The target is an ArsR/SmtB family transcription factor from Wielerella bovis. The site combines helical residues, two strands and the loops beside them.

Target sequence: MIILLIRQPENYVSGCLNCYICLVNNNQNKLQMLKTNLTDTQNTLEHTAQMLKAMSHPERLAILLELSRNEASLQELSQYTGLSPTQLSAHLTKMRQLGMVDYTRFMRIVQYRITSDIVRSVLKTLPQYPLERK

Starting binder, 83 residues: QSLSTEAAERITAILIAAGVDSSEELFARAEPLYAEFNRENGLPPDDDDEEDPDEPSPAEIAMRYVVEPWKEDKRRRRALRAQ

Computed backbone of the complex, before any changes:
């Protein structure tokens, strides 16, 4: 409101006053939207980089490839990857903190799944690696 | 046998027919069905503190008769979509 009083021509009461107020508000809205978009882009880029860095670890990549085939428990992942439950828990905790995986619980049943579309998209570009299933 | 396999088989048939693709949806649909079964039979809510090594726990029954068949059906549906 103060800006309108300072910029307003004297005795201005027509639709031109409304156009002037609308123009000032529109410019401020554009600036705020641009600042927000730049911040969101930087945050998204940083988050994507963190996920890609996490995926670069061979053990985490193996876990993600198994989860891309189907949801799995810790025991199933241990059987498929050969990693100990302790190693798996550490990797899954890291990836969960990054929003790459999550789990659903029913009774004592826990099923991990991939929750990031970026992770799924990256995994689709990779070959199917043969893993022993016994 | 601490829980009826009849309940688990009935629940599995309902859940497979629903054709869900995630355990989140599977468990959301399964939870009320198990609660209804427990009420109808005067059973307490599922509890992992009961230990009878000769009887499968409610979670073991649910894993064998609900979750494993559902994962197999999901895998088959995914393979058909990839063809």
């Amino acid at each position: 409101m103060i800006i309108l009083l300072i910029r307003q021509p004297e005795n201005y009461v027509s639709g031109c006053l409304n156009c002037y107020i609308c123009l000032v508000n529109n410019n401020q809205n554009k600036l705020q939207m641009l600042k927000t978009n730049l911040t969101d882009t930087q945050n998204t880029l940083e988050h994507t980089a963190q996920m890609l860095k996490a995926m670069s670890h061979p053990e985490r990549l193996a876990i993600l490839l198994e989860l891309s085939r189907n949801e799995a428990s810790l025991q199933e992942l241990s059987q498929y990857t050969g990693l100990s439950p302790t190693q798996l828990s550490a990797h899954l905790t890291k990836m969960r903190q990054l929003g790459m995986v999550d789990y659903t619980r029913f009774m004592r049943i826990v099923q991990y799944r991939i929750t990031s579309d970026i992770v799924r998209s990256v995994l689709k570009t990779l070959p199917q690696y043969p893993l022993e299933r016994k | 046998q601490s829980l009826s396999t009849e309940a688990a088989e009935r629940i599995t048939a309902i859940l497979i027919a629903a054709g869900v693709d995630s355990s989140e949806e599977l468990f959301a649909r399964a939870e009320p069905l198990y609660a209804e079964f427990n009420r109808e039979n005067g059973l307490p809510p599922d509890d992992d503190d009961e230990e009878d090594p000769d009887e499968p726990s409610p979670a073991e029954i649910a894993m064998r008769y609900v979750v494993e068949p559902w994962k197999e059906d999901k895998r088959r549906r995914r393979a058909l979509r990839a063809q």

All structures and binding outcomes here are computed predictions, not assay results. Each candidate mutates the best design so far and is compared with it.

## Candidate 1

Q: Binder Y34, in helix 2, rests against target F106 and M107. Is Y34L predicted to weaken or strengthen binding?

A: Weaken. No reliable pose emerges, suggesting that leucine cannot replace tyrosine beside these hydrophobic residues.

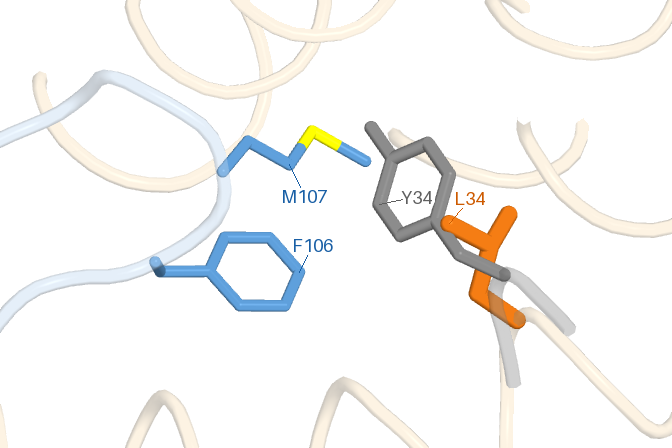
Y34L beside target F106 and M107, with the old side chain gray, the new one orange and target residues blue. Here and below, any dashes link polar atoms that lie close in one sampled model; a bond that most other predictions lack is treated as absent in the text.

## Candidate 2

Q: Binder loop residue D48 lies against target R108. Predict the consequence of D48E for target engagement.

A: Predicted engagement is about unchanged, so D48 stays. The longer acid makes no lasting contact, hinting that the original one matters little.

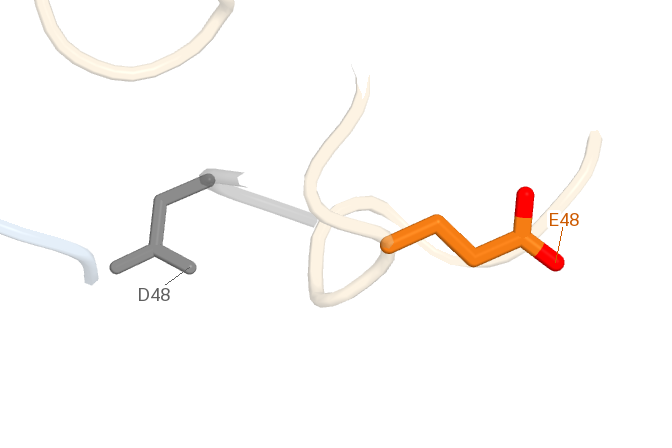
D48E, with the old binder laid onto the new pose and no target residue close enough to draw.

## Candidate 3

Q: Is D48V, which removes that acid from beside target R108, likely to hurt the interaction?

A: No, the predicted interaction stays about the same, and D48 again stays. Valine has no persistent contact either, so this charge seems dispensable.

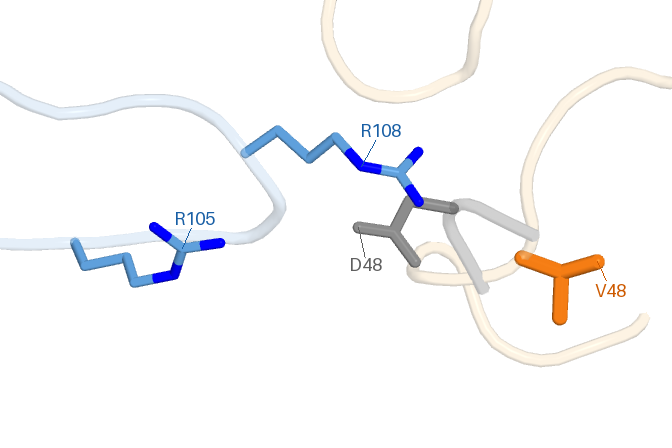
D48V with target R105 and R108.

## Candidate 4

Q: Binder loop residue S22 grazes target E71. Does S22R represent an improvement in predicted binding?

A: No, a regression, with no dependable pose. Arginine could pair with glutamate, but may be too large here.

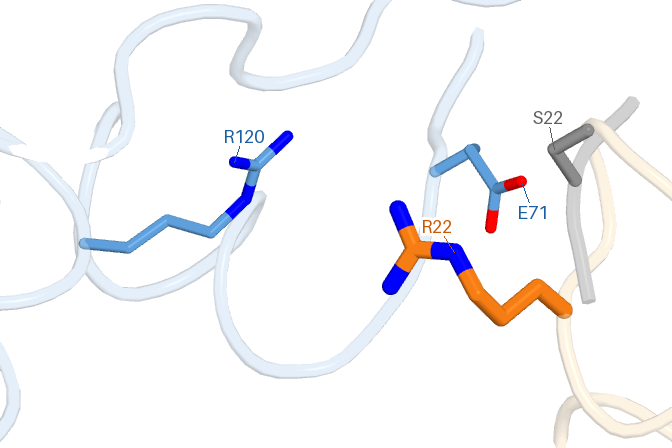
S22R with target E71 and R120.

## Candidate 5

Q: Binder E24, in helix 2, forms a salt bridge with target R113. In helix 3, A59 contacts target M107, and A62 brushes target F106, M107 and I109. What does E24D/A59K/A62V do to predicted binding?

A: It weakens it. The placement becomes uncertain, and no single mutation can be blamed from this comparison.

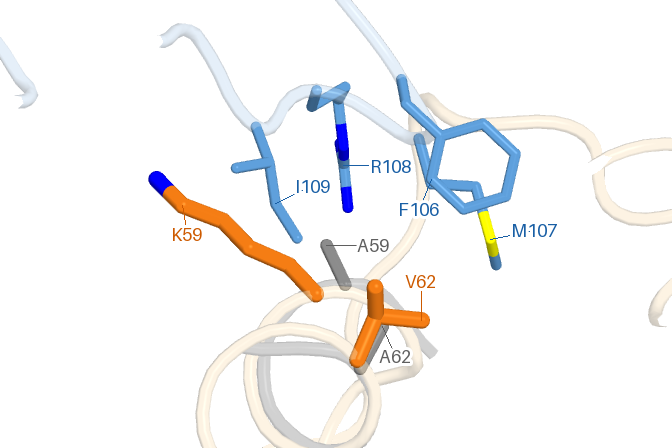
A62V and A59K with target F106, M107, R108 and I109.

## Candidate 6

Q: Binder A59 sits against target M107. Comment on whether A59E alone favours or disfavours predicted binding.

A: It disfavours it, leaving no trustworthy pose. A negative charge may be poorly suited beside this methionine.

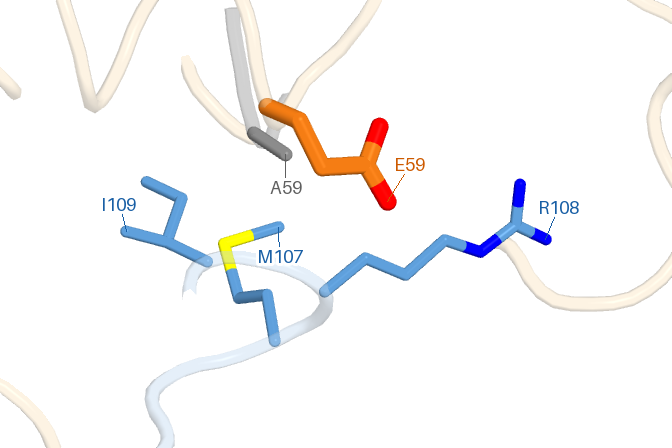
A59E with target M107, R108 and I109.

## Candidate 7

Q: Binder M63, in helix 3, contacts target I109. Is M63L expected to weaken or strengthen binding?

A: Weaken. The model finds no convincing pose. Both residues are hydrophobic, so methionine's flexible, unbranched shape may be what fits.

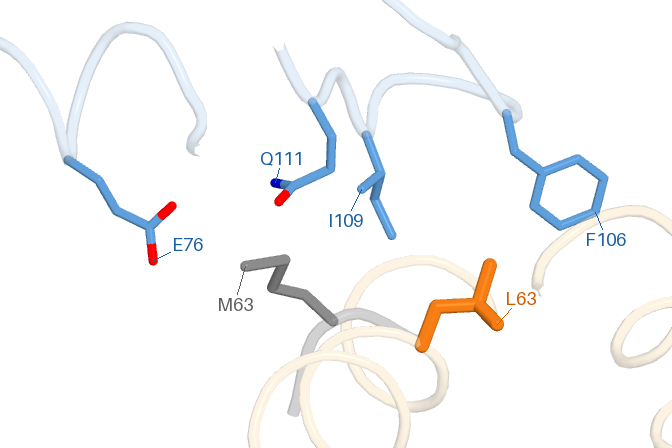
M63L with target E76, F106, I109 and Q111.

## Candidate 8

Q: Y34F keeps the binder ring that meets target F106 and M107 but removes its hydroxyl. Predict the consequence for engagement.

A: Predicted engagement is weaker, without a reliable pose. Both replacements for Y34 lack the hydroxyl, so it may matter, though the contacts do not show why.

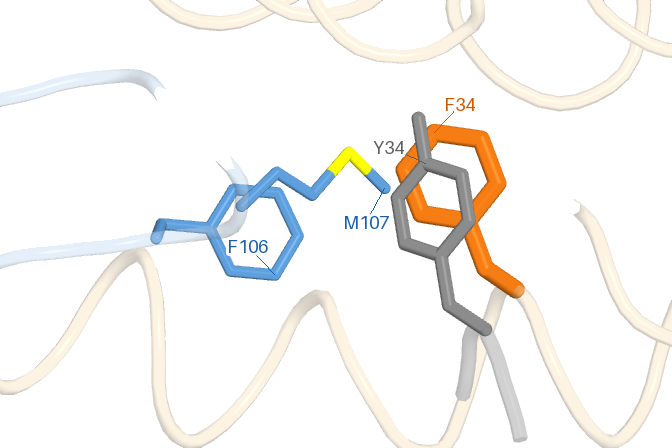
Y34F with target F106 and M107.

## Candidate 9

Q: Binder S22 makes only glancing contact with target E71. Is S22T likely to hurt the interaction?

A: No, it is predicted to help, and it is carried forward. Threonine still only skims target E71, so contacts do not explain the gain. This small polar residue may steady the start of helix 2.

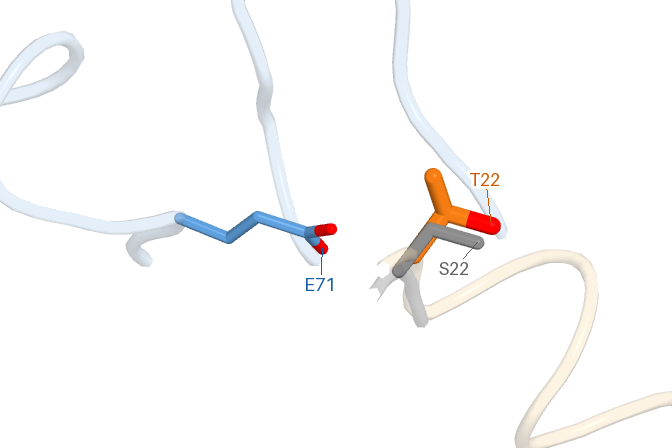
S22T with target E71.

## Candidate 10

Q: Binder loop residue E51 forms a salt bridge with target R108. K74, in helix 3, hydrogen-bonds to target N70 and pairs with target E71. Does E51G/K74R improve predicted binding?

A: No, it is a regression. Arginine keeps both of lysine's interactions, while glycine loses the salt bridge. That loss is a plausible cause, though neither mutation is tested alone.

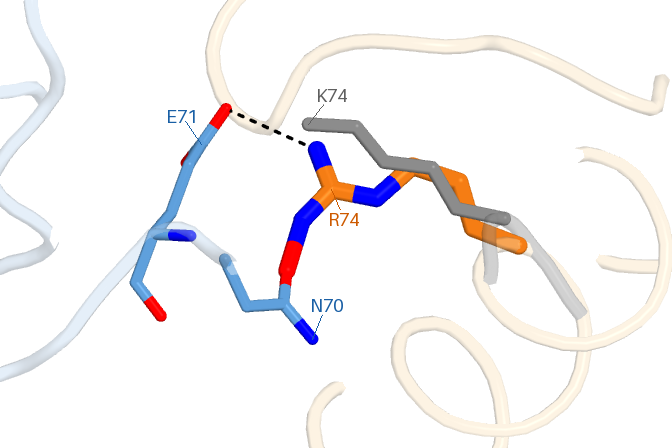
K74R with target N70 and E71.

## Candidate 11

Q: Binder V67, in helix 3, lightly touches target I109 and Q111. What does V67L do to predicted binding?

A: It strengthens it, and L67 is kept. Leucine settles against target Q111, probably through its longer reach. Binder P53 gains a backbone hydrogen bond to target R108, and binder E60 meets target M107 and R108. Helix 2 gives up some contacts, suggesting a shift in the pose.

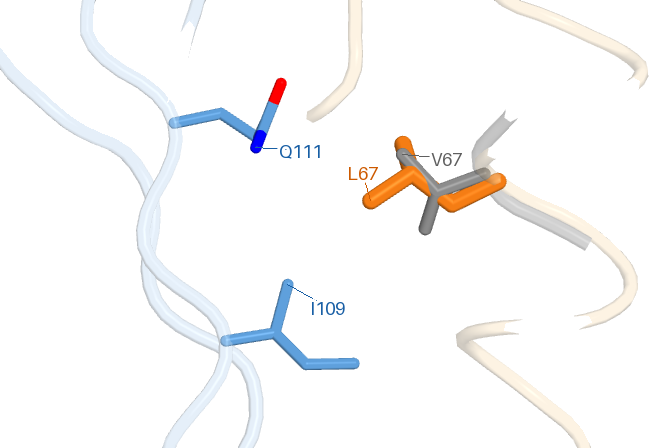
V67L with target I109 and Q111.

## Candidate 12

Q: Binder loop residue E55 grazes target R108, M63 now contacts target F106 and I109, and K74 engages target N70 and E71. Comment on whether E55D/M63W/K74R favours or disfavours predicted binding.

A: It strongly disfavours it. Tryptophan meets target F106 and M107 but leaves I109, arginine loses the salt bridge to target E71, and aspartate has no stable contact. Tryptophan's bulk may distort the fit, but the three effects cannot be separated.

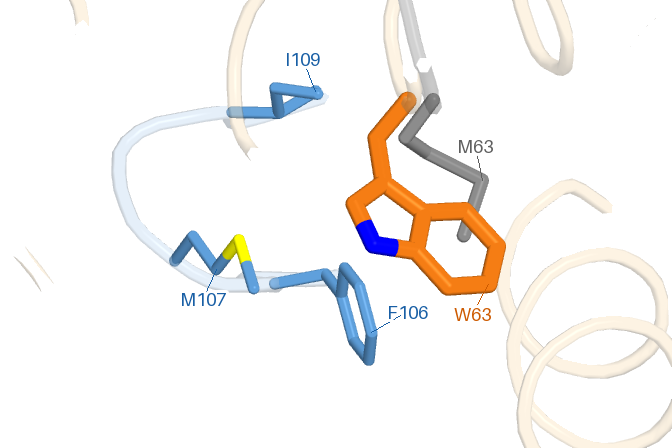
M63W with target F106, M107 and I109.

## Candidate 13

Q: Binder loop residue P53 has a backbone hydrogen bond to target R108. In helix 3, A59 touches target M107 and R64 touches target I109. Is P53E/A59L/R64H predicted to weaken or strengthen binding?

A: Neither; it is steady, and the mutations are set aside. The backbone bond disappears, leucine reaches target F106 as well as M107, and histidine keeps target I109. Gains and losses may cancel.

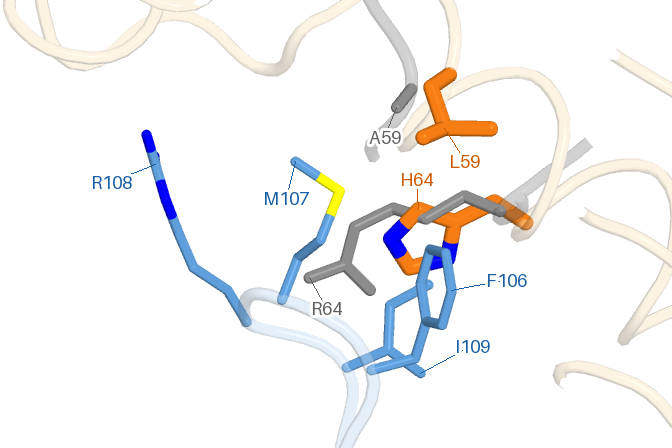
A59L and R64H with target F106, M107, R108 and I109.

## Candidate 14

Q: Binder A62, in helix 3, now has no lasting target contact. Predict the consequence of A62V for engagement.

A: Predicted engagement is weaker. Valine reaches target F106 and I109, but the binder loses its P53 bond to target R108, F27 contact with target R105 and E60 contact with target M107. The added bulk may displace its neighbours, which could also account for candidate 5.

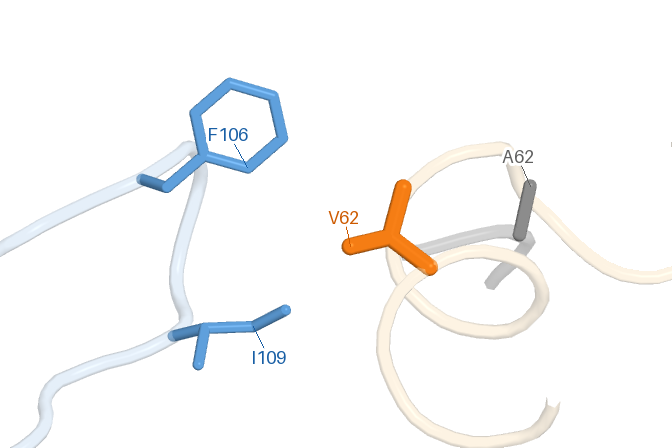
A62V with target F106 and I109.

## Candidate 15

Q: Binder E24 touches target T104 and pairs with target R113, E55 skims target R108, and A59 contacts target M107. Is E24D/E55H/A59K likely to hurt the interaction?

A: No, it is predicted to help, and all three are kept. Aspartate retains the salt bridge and adds side-chain and backbone hydrogen bonds to target T104, which binder S23 also engages. Lysine lies along target F106 and M107, while histidine only brushes target R108. The shorter acid may draw helix 2 closer, though credit remains shared. Two of these mutations also appear in candidate 5, further implicating A62V there.

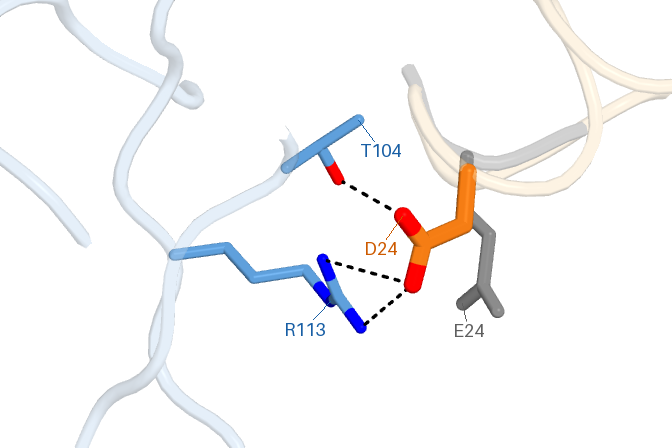
E24D with target T104 and R113.

## Candidate 16

Q: Binder loop residue D52 grazes target R108, while binder P69 and R81, in helix 3, make no persistent contact. Does D52S/P69E/R81A improve predicted binding?

A: Yes, and all three carry forward. Serine makes a backbone hydrogen bond to target R108, and the other two still make no stable contact. Binder R78 settles against target R69, while binder K74 loses its salt bridge. The new bond may help, as may removing a helix-disrupting proline.

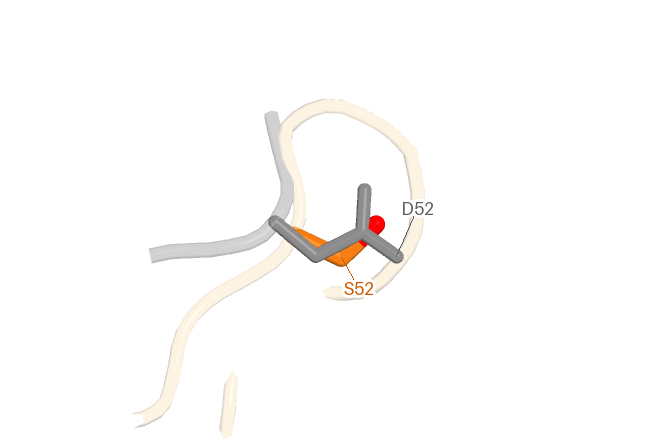
D52S, with no target residue close enough to draw.

## Candidate 17

Q: Binder E6, in helix 1, has no lasting target contact. E60, in helix 3, touches target M107 and R108 and forms a salt bridge with the latter. What does E6Q/E60Y do to predicted binding?

A: It strengthens it, and both are kept. Tyrosine spans target M107, R108 and I109 and hydrogen-bonds to R108, while glutamine makes no steady contact. The broad ring probably outweighs the lost salt bridge, though E60Y is not tested alone.

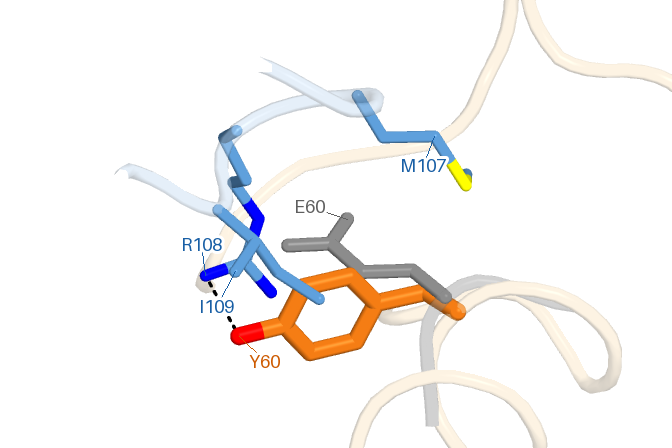
E60Y with target M107, R108 and I109.

## Candidate 18

Q: Binder loop residues D49 and E50 make no stable contact, while Y60 covers target M107, R108 and I109. Comment on whether D49G/E50D/Y60E favours or disfavours predicted binding.

A: It strongly disfavours it, and no credible pose remains. Losing the ring probably contributes, but earlier designs dock with E60, so the loop mutations may share the blame.

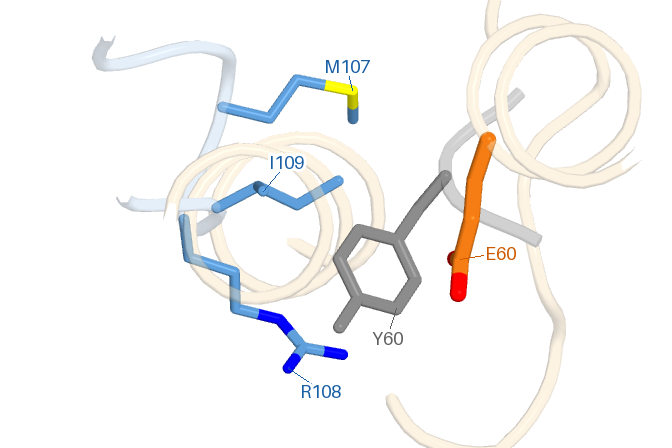
Y60E, with the variant laid onto the earlier design's pose, beside target M107, R108 and I109.

## What the target wants

Candidate 17 is the best design overall, with a confidently modelled interface and far better predicted binding than the start.

Its sequence: QSLSTQAAERITAILIAAGVDTSDELFARAEPLYAEFNRENGLPPDDDDEESPDHPSPKYIAMRYVLEEWKEDKRRRRALAAQ

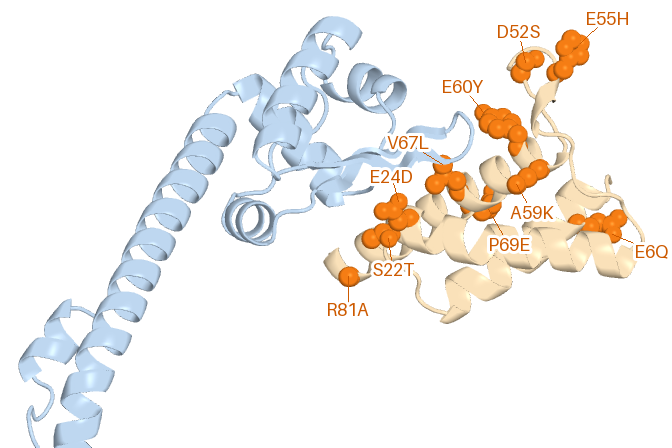
The whole final complex, with the target pale blue, the binder pale orange and side chains that differ from the start as orange spheres.

Around target F106, M107, R108 and I109, the predictions favour well-fitted hydrophobic surface from binder F27, Y60 and M63, with an acid at binder 51 to pair with R108. Nearby, binder L67 supplies the reach to meet target Q111.

Around target E71, T104 and R113, they favour short polar side chains: binder T22, S23 and D24. Binder K71, never mutated, links target N70, E71, E76 and Q111 through hydrogen bonds and a salt bridge, while binder R78 holds the target at S68 and R69.

The predictions favour keeping binder Y34, although it is no longer among the main contacts, along with M63 and the small A62. They disfavour arginine at binder 22 and glutamate at 59, where leucine and lysine are tolerated alongside other mutations. Binder 48 appears indifferent to the replacements tried.